# Nanobody design against a Lactobacillales aminopyrimidine aminohydrolase

A helical glutamate, which met the starting nanobody through both its side chain and its backbone, was the most distinctive residue of this site. It lay on a largely helical, acidic surface of the target, an aminopyrimidine aminohydrolase from Lactobacillales. All structures and binding effects here were computed, and none was measured.

Target sequence, possibly one domain of the protein: MLFTELAREKSAKYWEMSFEHPFIEGLVTGNLSSDVFRYYLLQDRYYLEHFSKLYLYIAEKTEDKMIREHLKLNAEELKEGEIFIREGFFRDLDITEQEISETAIAPTAYHYVSHMYRQLVDGTVNTAIAGMLPCAWLYHEIGLRLIDRGSSNALYQRWIETYASEEAAAQIEKECAIINQLYQESNESEREKMLEAFVISSKMEYEFWEMSMNLEKW

Starting nanobody: QVQLVESGGGLVQAGGSLRLSCAVSGRTAVVKAVGWFRQAPGKEREFVATIRLRDDKTLYADSVKGRFTISRDTAKNMVFLQMNSLKIEDTALYYCAVAFLFPGGSGTREEWYAYWGQGTQVTVSS

A model of the two together, with the target as the first chain:
């Protein structure tokens, strides 16, 4: 059985909780408050900054040249593509550099980033890669679920279009192929840690929506 | 870190043809699409055509369908806009632009395009 099949089965409840989340429904209905969306974007900026660094740190640890070059390209694509789109959101919402610098990072956002960094210390290249997969994959599936309904809110529509893209689909297919091969090559202990890292990240994705809806603070 | 240089603009009689070129250089590996936009004097910039580099999927504005063709030369990192049956209303400054994502809806809105050229003028006379 493929890693991606097992991992989705083991994390299915968290993925369903994300799909059904009031934050996600609020994007489509347009009822998600501006304060919640601004809060989300500010916390997500912190998360994505570290996500980009994690690609590079994992690239430094792997001895597989193909994986190294793949991870370096992912870091560059994240920087140019997804970060560019979010800067557009910041501009349209009048989020200033001062506001960004003054925003305290919430416990959940910090915890999720810490979970992923832990894989570099207490895990392997393969467990670190596994821990990074749920973010992009979940967001793409959310985009696909929402794109046919769309949103009357132009910013929320742009969010949906970003993650429903064919480029996102192509990237997810490639990531799934890579992780499935790495899993096949892994021993039983590493396989279990790869599954655990994916499940924890899937739960942290759900917690990120909860954090945002509650405007979580320390 | 992507540079764009347009060329091929000029003066042409109505009914004539021009071919615009866009040279894309720098960190081109992350470019997912190249588009053409135009801005007539006193008007907002509008979408003309775009090509997705992965598979050459194309999109066109309704006003140019059947008259304009976007294409590319992968070896030279060049994108072309062949403009046939030109009309006076095609007079505009033509920009090429690059996108790092091709959105799930359509790549026709300029907020998807990160880097822009300086533009090349096309003037269609009667």
């Amino acid at each position: 059985m493929l890693f991606t099949e097992l991992a989705r089965e083991k994390s299915a409840k968290y993925w369903e909780m994300s799909f059904e989340h009031p934050f996600i429904e609020g994007l489509v209905t347009g009822n998600l408050s501006s304060d919640v969306f601004r809060y989300y974007l500010l916390q997500d900026r912190y998360y994505l900054e570290h996500f980009s660094k994690l690609y590079l740190y994992i690239a430094e640890k792997t001895e597989d040249k193909m994986i190294r070059e793949h991870l370096k390209l992912n870091a560059e694509e994240l920087k140019e593509g997804e970060i560019f789109i979010r800067e557009g959101f910041f501009r349209d919402l009048d989020i200033t550099e001062q506001e960004i610098s003054e925003t305290a990072i919430a416990p959940t956002a910090y915890h999720y980033v810490s979970h992923m960094y832990r894989q570099l210390v207490d895990g392997t290249v393969n467990t670190a890669i596994a821990g990074m997969l749920p973010c992009a994959w979940l967001y793409h599936e959310i985009g696909l679920r929402l794109i046919d309904r769309g949103s009357s809110n132009a910013l929320y529509q742009r969010w949906i279009e970003t993650y429903a893209s064919e480029e996102a689909a192509a990237q997810i297919e490639k990531e799934c192929a890579i992780i499935n091969q790495l899993y096949q090559e892994s021993n039983e202990s590493e396989r279990e840690k790869m599954l655990e890292a994916f499940v924890i990240s899937s739960k942290m994705e759900y917690e990120f929506w909860e954090m945002s809806m509650n405007l979580e603070k320390w | 870190q992507v540079q764009l240089v347009e060329s091929g603009g000029g003066l042409v009689q109505a009914g004539g043809s021009l071919r615009l070129s866009c040279a894309v250089s720098g960190r081109t590996a992350v470019v997912k699409a190249v588009g053409w936009f135009r801005q007539a004097p006193g008007k907002e910039r509008e979408f003309v055509a775009t090509i997705r580099l992965r598979d050459d999927k194309t999109l066109y504005a309704d006003s140019v369908k059947g008259r304009f063709t976007i294409s590319r030369d992968t070896a030279k990192n060049m994108v072309f806009l062949q403009m046939n049956s030109l009309k006076i209303e095609d007079t505009a400054l033509y920009y090429c632009a690059v996108a790092f994502l091709f959105p799930g809806g359509s790549g026709t809105r300029e907020e998807w395009y990160a880097y822009w050229g300086q533009g090349t003028q096309v003037t269609v006379s009667s």

Numbering runs sequentially along each chain and follows no antibody scheme. That glutamate was target Glu161, contacted by the nanobody's CDR3, while CDR1 faced target Glu76 and Glu77, and CDR2 faced Glu166 and Glu167. Each round mutated the reference, meaning the best design so far, and was compared with it.

## Round 1: G104E and Y113I

These CDR3 mutations were predicted to weaken binding greatly. Gly104 had formed a backbone-to-backbone hydrogen bond with target Glu161, while Tyr113 only grazed target Phe84. The variant could not be placed reliably, so repulsion between Glu104 and the acidic surface was only a plausible cause.

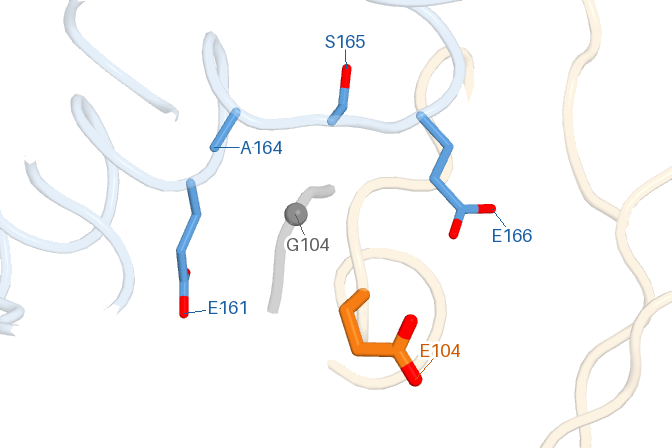
G104E overlaid on the earlier design's pose near target Glu161, Ala164, Ser165 and Glu166, with the old side chain gray, the new one orange and target residues blue. These views use one predicted model apiece and draw its polar contacts as dashes; only those that persist from model to model count as bonds in the text.

## Round 2: R54E and G104H

Predicted binding was weaker with R54E and G104H. In CDR2, Arg54 had formed salt bridges with target Glu166 and Glu167, whereas Glu54 put a like charge beside Glu167. His104 reached target Ile147 and hydrogen-bonded to the Ala164 backbone, but lost the bond to Glu161. Either loss could have mattered.

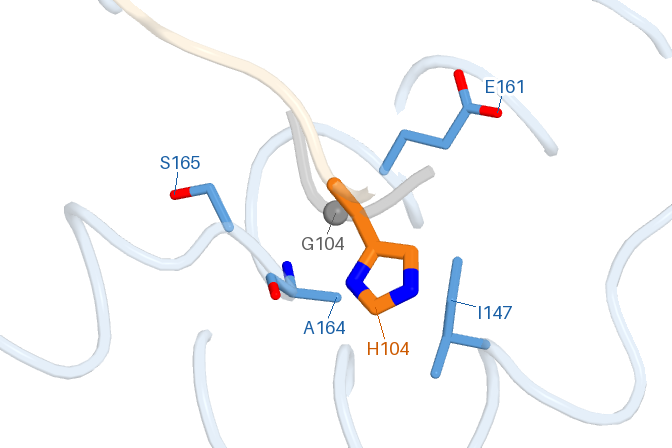
G104H with target Ile147, Glu161, Ala164 and Ser165.

## Round 3: L101K and P103V

This CDR3 pair was also predicted to weaken binding. Leu101 had rested against target Gly81 and Ile85. Lys101 lay against Ile85 and Thr162 without a salt bridge, perhaps leaving its charge uncompensated. Val103 touched target Glu161 as proline had, but may have stiffened the loop less.

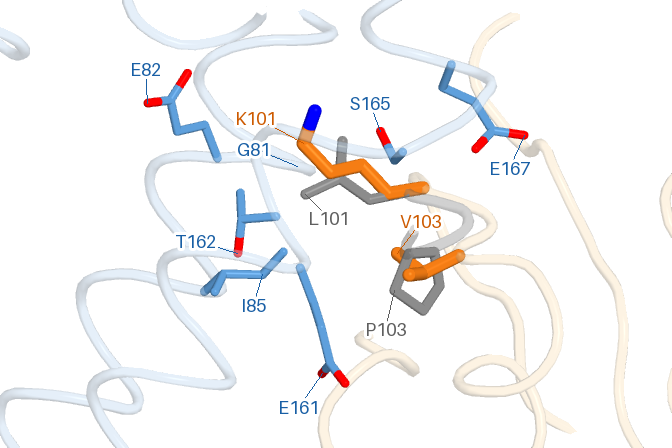
L101K and P103V among target Gly81, Glu82, Ile85, Glu161, Thr162, Ser165 and Glu167.

## Round 4: G105S and W112L

With G105S and W112L in CDR3, predicted binding was much weaker. Gly105 had only brushed the target, but Trp112 had spanned target Ile85, Arg158, Glu161 and Thr162. No dependable pose emerged. Losing the broad indole ring seemed the likelier cause, although it was not tested alone.

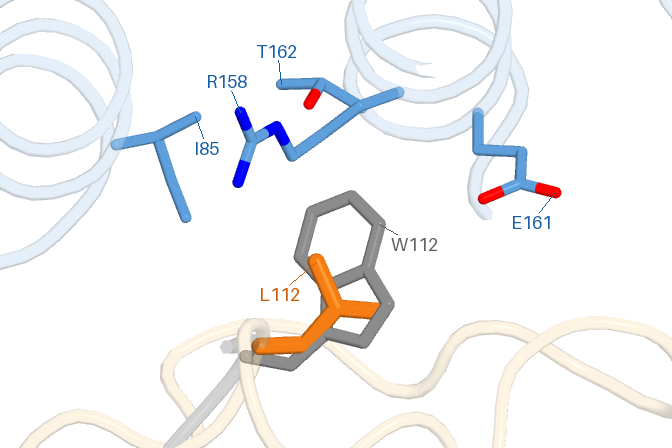
W112L beside target Ile85, Arg158, Glu161 and Thr162.

## Round 5: R52Y and G105L

R52Y and G105L were predicted to weaken binding. Arg52 in CDR2 gave up its salt bridge with target Glu166, and the neutral tyrosine hydrogen-bonded to Glu167 instead. Leu105 found no lasting contact. New salt bridges from CDR1 to target Glu80 and Glu167 apparently did not compensate.

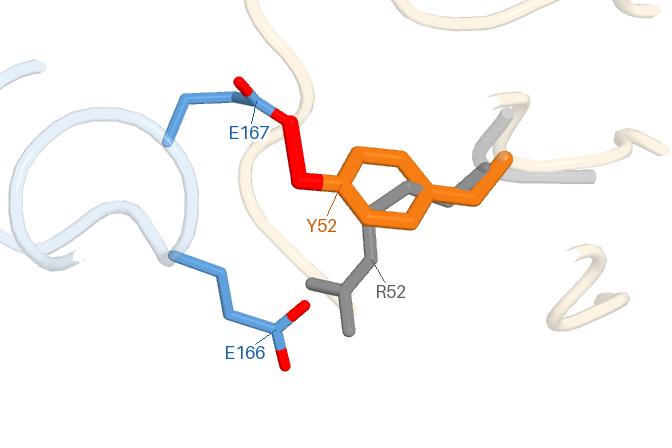
R52Y beside target Glu166 and Glu167.

## Round 6: W112Y and A114I

Predicted binding became far weaker with this CDR3 pair. Tyr112 still touched target Ile85 and Arg158, but lost Thr162 and exchanged packing on Glu161 for a hydrogen bond. Ile114 kept alanine's contact with target Phe84 and added Glu80. Together with round 4, this suggested that position 112 needed tryptophan's full surface, though crowding by Ile114 remained possible.

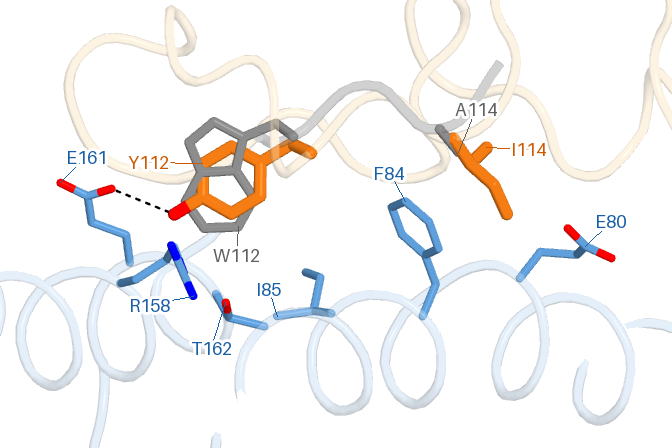
W112Y and A114I with target Glu80, Phe84, Ile85, Arg158, Glu161 and Thr162.

## Round 7: R52K and G104A

R52K and G104A were predicted to strengthen binding, and the variant became the reference. Lys52 kept the positive charge and paired with target Glu167 as well as Glu166. Ala104 preserved the backbone bond to target Glu161 while packing against Ile147, Glu161 and Ala164. A methyl group appeared to fill space without disturbing that bond, unlike histidine. Nanobody Leu101 also reached target Glu82. The two mutations' contributions could not be separated.

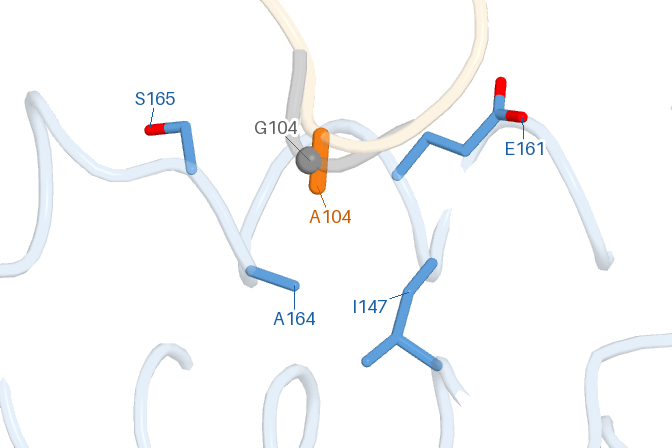
G104A with target Ile147, Glu161, Ala164 and Ser165.

## Round 8: R27P and P103Y

Much weaker binding was predicted for R27P and P103Y. Pro27 in CDR1 touched target Glu76 but could not retain arginine's salt bridge. Tyr103 contacted target Glu161 and Ser165. Despite some gains elsewhere, nanobody Arg54 and Lys57 lost their salt bridges to Glu166, suggesting a wider shift in the interface.

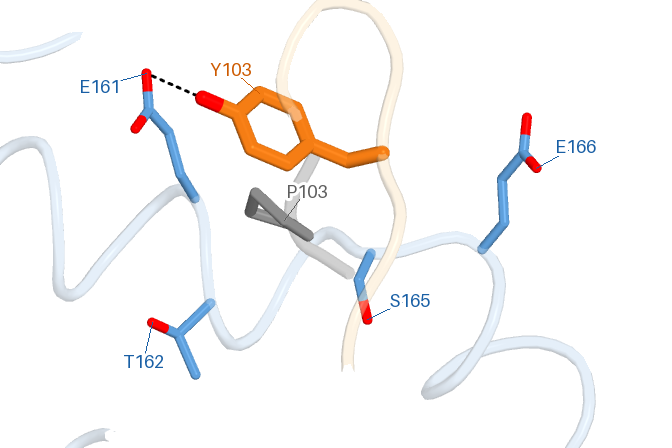
P103Y with target Glu161, Thr162, Ser165 and Glu166.

## Round 9: V30I and G105R

Predicted binding was stronger with V30I and G105R, and both were carried forward. In CDR1, the larger Ile30 extended valine's packing on target Glu76 and Glu77 to Leu73 and Glu80. Where glycine had made no stable contact, Arg105 lay along target Ile147 and Glu161, formed a salt bridge with Asp148, and hydrogen-bonded to Glu161 through its backbone. Its length and charge probably offered what serine and leucine could not. Nanobody Ser106 also gained hydrogen bonds to Glu161, while Arg109 lost its salt bridge there.

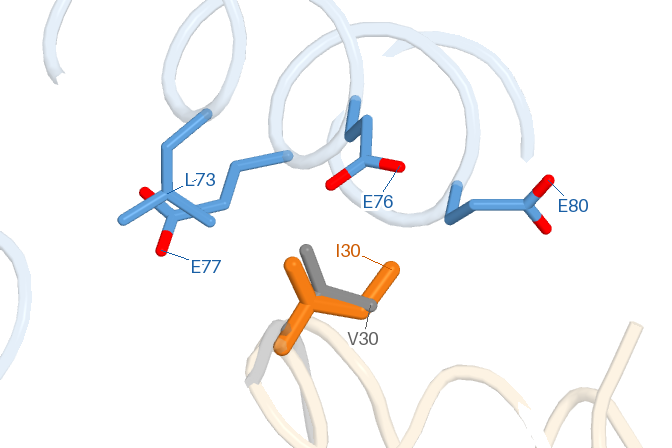
V30I against target Leu73, Glu76, Glu77 and Glu80.

## Round 10: F100I and F102E

These CDR3 mutations were predicted to weaken binding sharply. Ile100 kept phenylalanine's contact with target Glu80. Phe102 had scarcely touched the target, but Glu102 brought negative charge close to target Glu166 and Glu167, probably outweighing its new hydrogen bond to the Glu167 backbone. Neighboring Leu101 and Pro103 also lost packing.

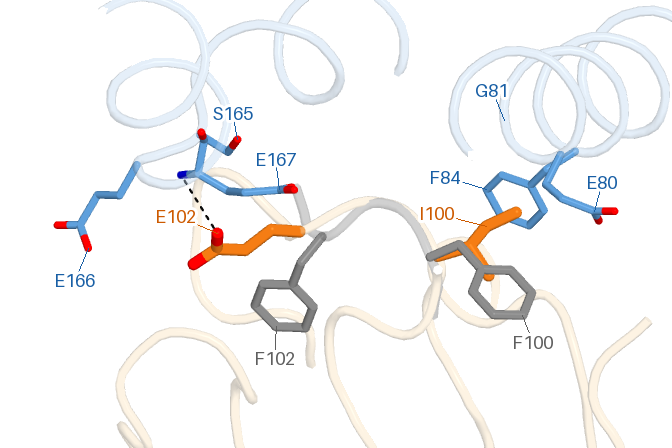
F100I and F102E with target Glu80, Gly81, Phe84, Ser165, Glu166 and Glu167.

## Round 11: L101M and Y115D

L101M and Y115D left predicted binding about the same, and neither was kept. Met101 retained leucine's contacts with target Gly81, Glu82 and Thr162 and added Ile85, consistent with room for a flexible nonpolar chain. At the end of CDR3, Tyr115 had only skimmed target Glu80, and Asp115 made no persistent contact.

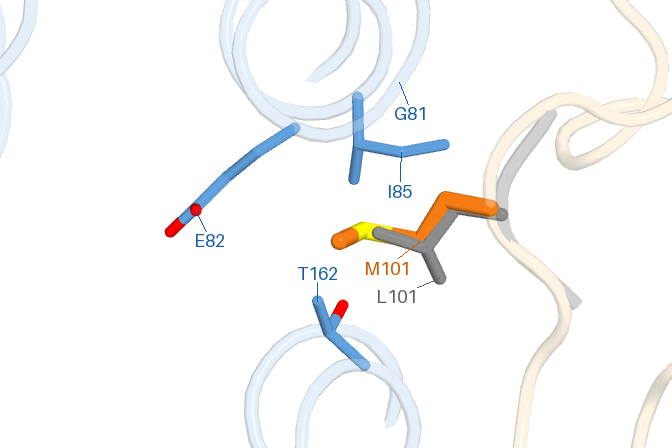
L101M among target Gly81, Glu82, Ile85 and Thr162.

## Round 12: I30K and L101F

Predicted binding was far weaker with I30K and L101F. Both replaced well-packed aliphatic residues, and the resulting pose was too uncertain to assign contacts. Lysine may have been a poor substitute against target Leu73, or the rigid phenyl ring may have fitted badly near target Gly81.

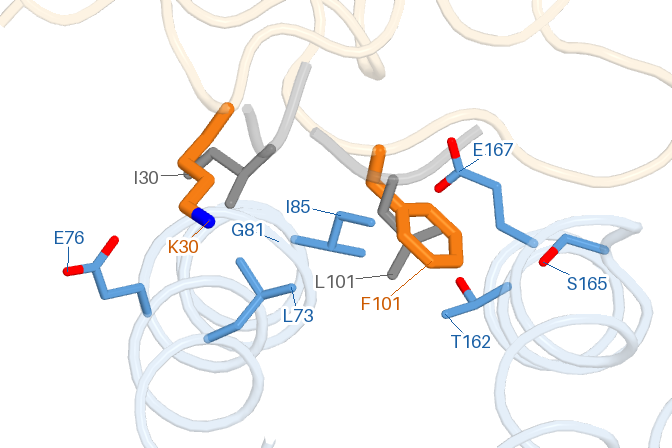
I30K and L101F with target Leu73, Glu76, Gly81, Ile85, Thr162, Ser165 and Glu167.

## Round 13: F100S and Y115D

This pair was predicted to weaken binding. Ser100 still touched target Glu80, though with less surface to offer than phenylalanine. Asp115 now sat near that same acid, and nanobody Arg105 lost its backbone bond to Glu161. Since Y115D had been tolerated in round 11, F100S or the combination was the likelier cause.

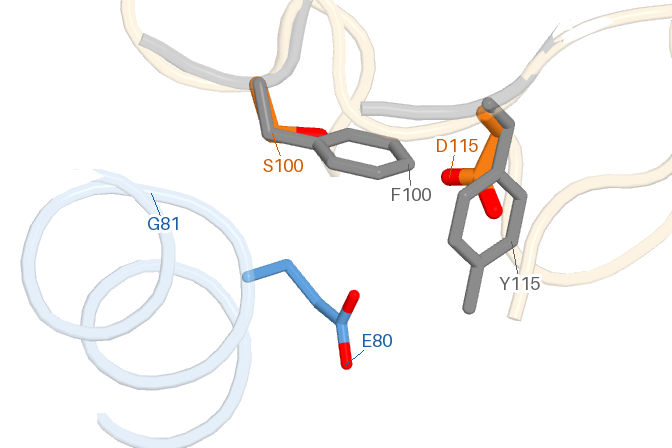
F100S and Y115D near target Glu80 and Gly81.

## Round 14: R54Q and F102L

Weaker binding was predicted for R54Q and F102L. Neutral Gln54 lost arginine's salt bridges to target Glu166 and Glu167, while Leu102 packed against Glu167. Nanobody Lys57 lost its bridge to Glu166, and Arg105 and Ser106 their backbone bonds to Glu161, although Arg109 regained its bridge there. As in round 2, positive charge at position 54 appeared useful.

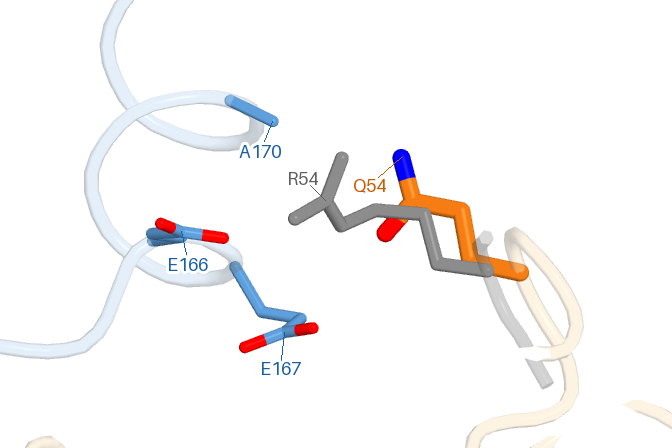
R54Q near target Glu166, Glu167 and Ala170.

## Round 15: T108E

T108E alone was predicted to strengthen binding and was kept. Neither threonine nor glutamate at this CDR3 position held a contact with the target. Elsewhere, nanobody Arg54 gained packing on target Glu166, the Phe102 backbone bonded to Ser165, and Asp55 came unfavorably close to Glu167. The contacts did not clearly explain the gain, which may have been indirect.

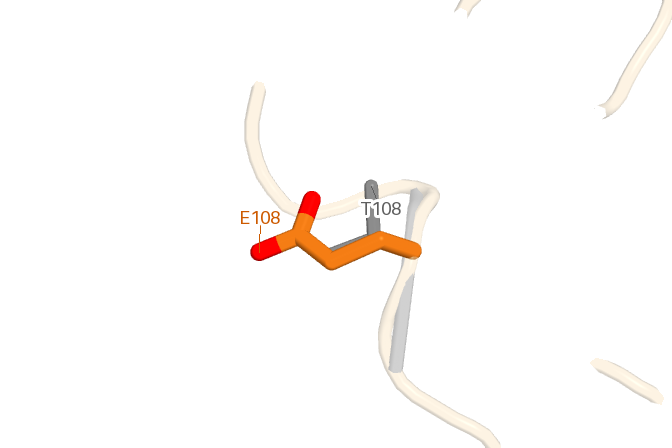
T108E, with no target residue close enough to be drawn.

## The final design

The best design overall carried V30I, R52K, G104A, G105R and T108E. Its predicted binding was much stronger than that of the starting nanobody, and its interface was modelled with confidence.

Final nanobody: QVQLVESGGGLVQAGGSLRLSCAVSGRTAIVKAVGWFRQAPGKEREFVATIKLRDDKTLYADSVKGRFTISRDTAKNMVFLQMNSLKIEDTALYYCAVAFLFPARSGEREEWYAYWGQGTQVTVSS

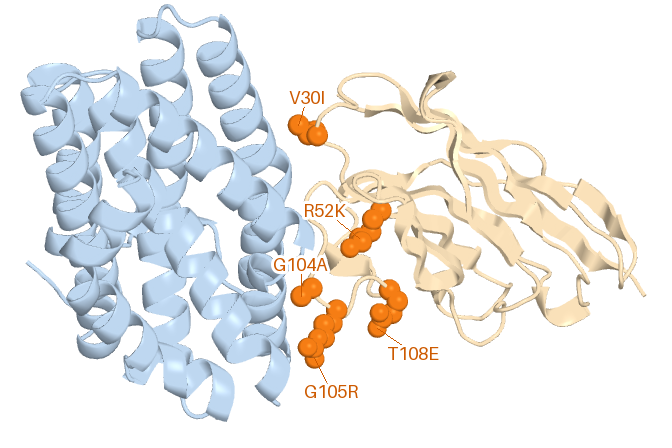
The final complex, with the target pale blue, the nanobody pale orange and side chains that differ from the start as orange spheres.

## What the predictions favored

Because nearly all mutations came in pairs, preferences at single positions remained inferences. The predictions favored positive charge facing the target's acids: Arg27 at Glu76, Lys32 at Glu77, Arg105 at Asp148, and Lys52, Arg54 and Lys57 at the Glu166 and Glu167 patch.

Around target Glu161, they favored a small Ala104, hydrogen bonds from the backbone of residues 104 to 106, and packing by Pro103 and the broad Trp112. Nonpolar side chains suited the remaining contacts: Ile30 toward target Leu73, Phe100 on Glu80, and leucine or methionine at 101 over Gly81.

They disfavored shrinking Trp112 or Phe100, removing the positive charge at 27, 52 or 54, and placing lysine at 30 or 101 or phenylalanine at 101. Acids fared poorly at 54, 102 and 104, close to the target's glutamates, whereas glutamate was favored at 108, away from the target surface.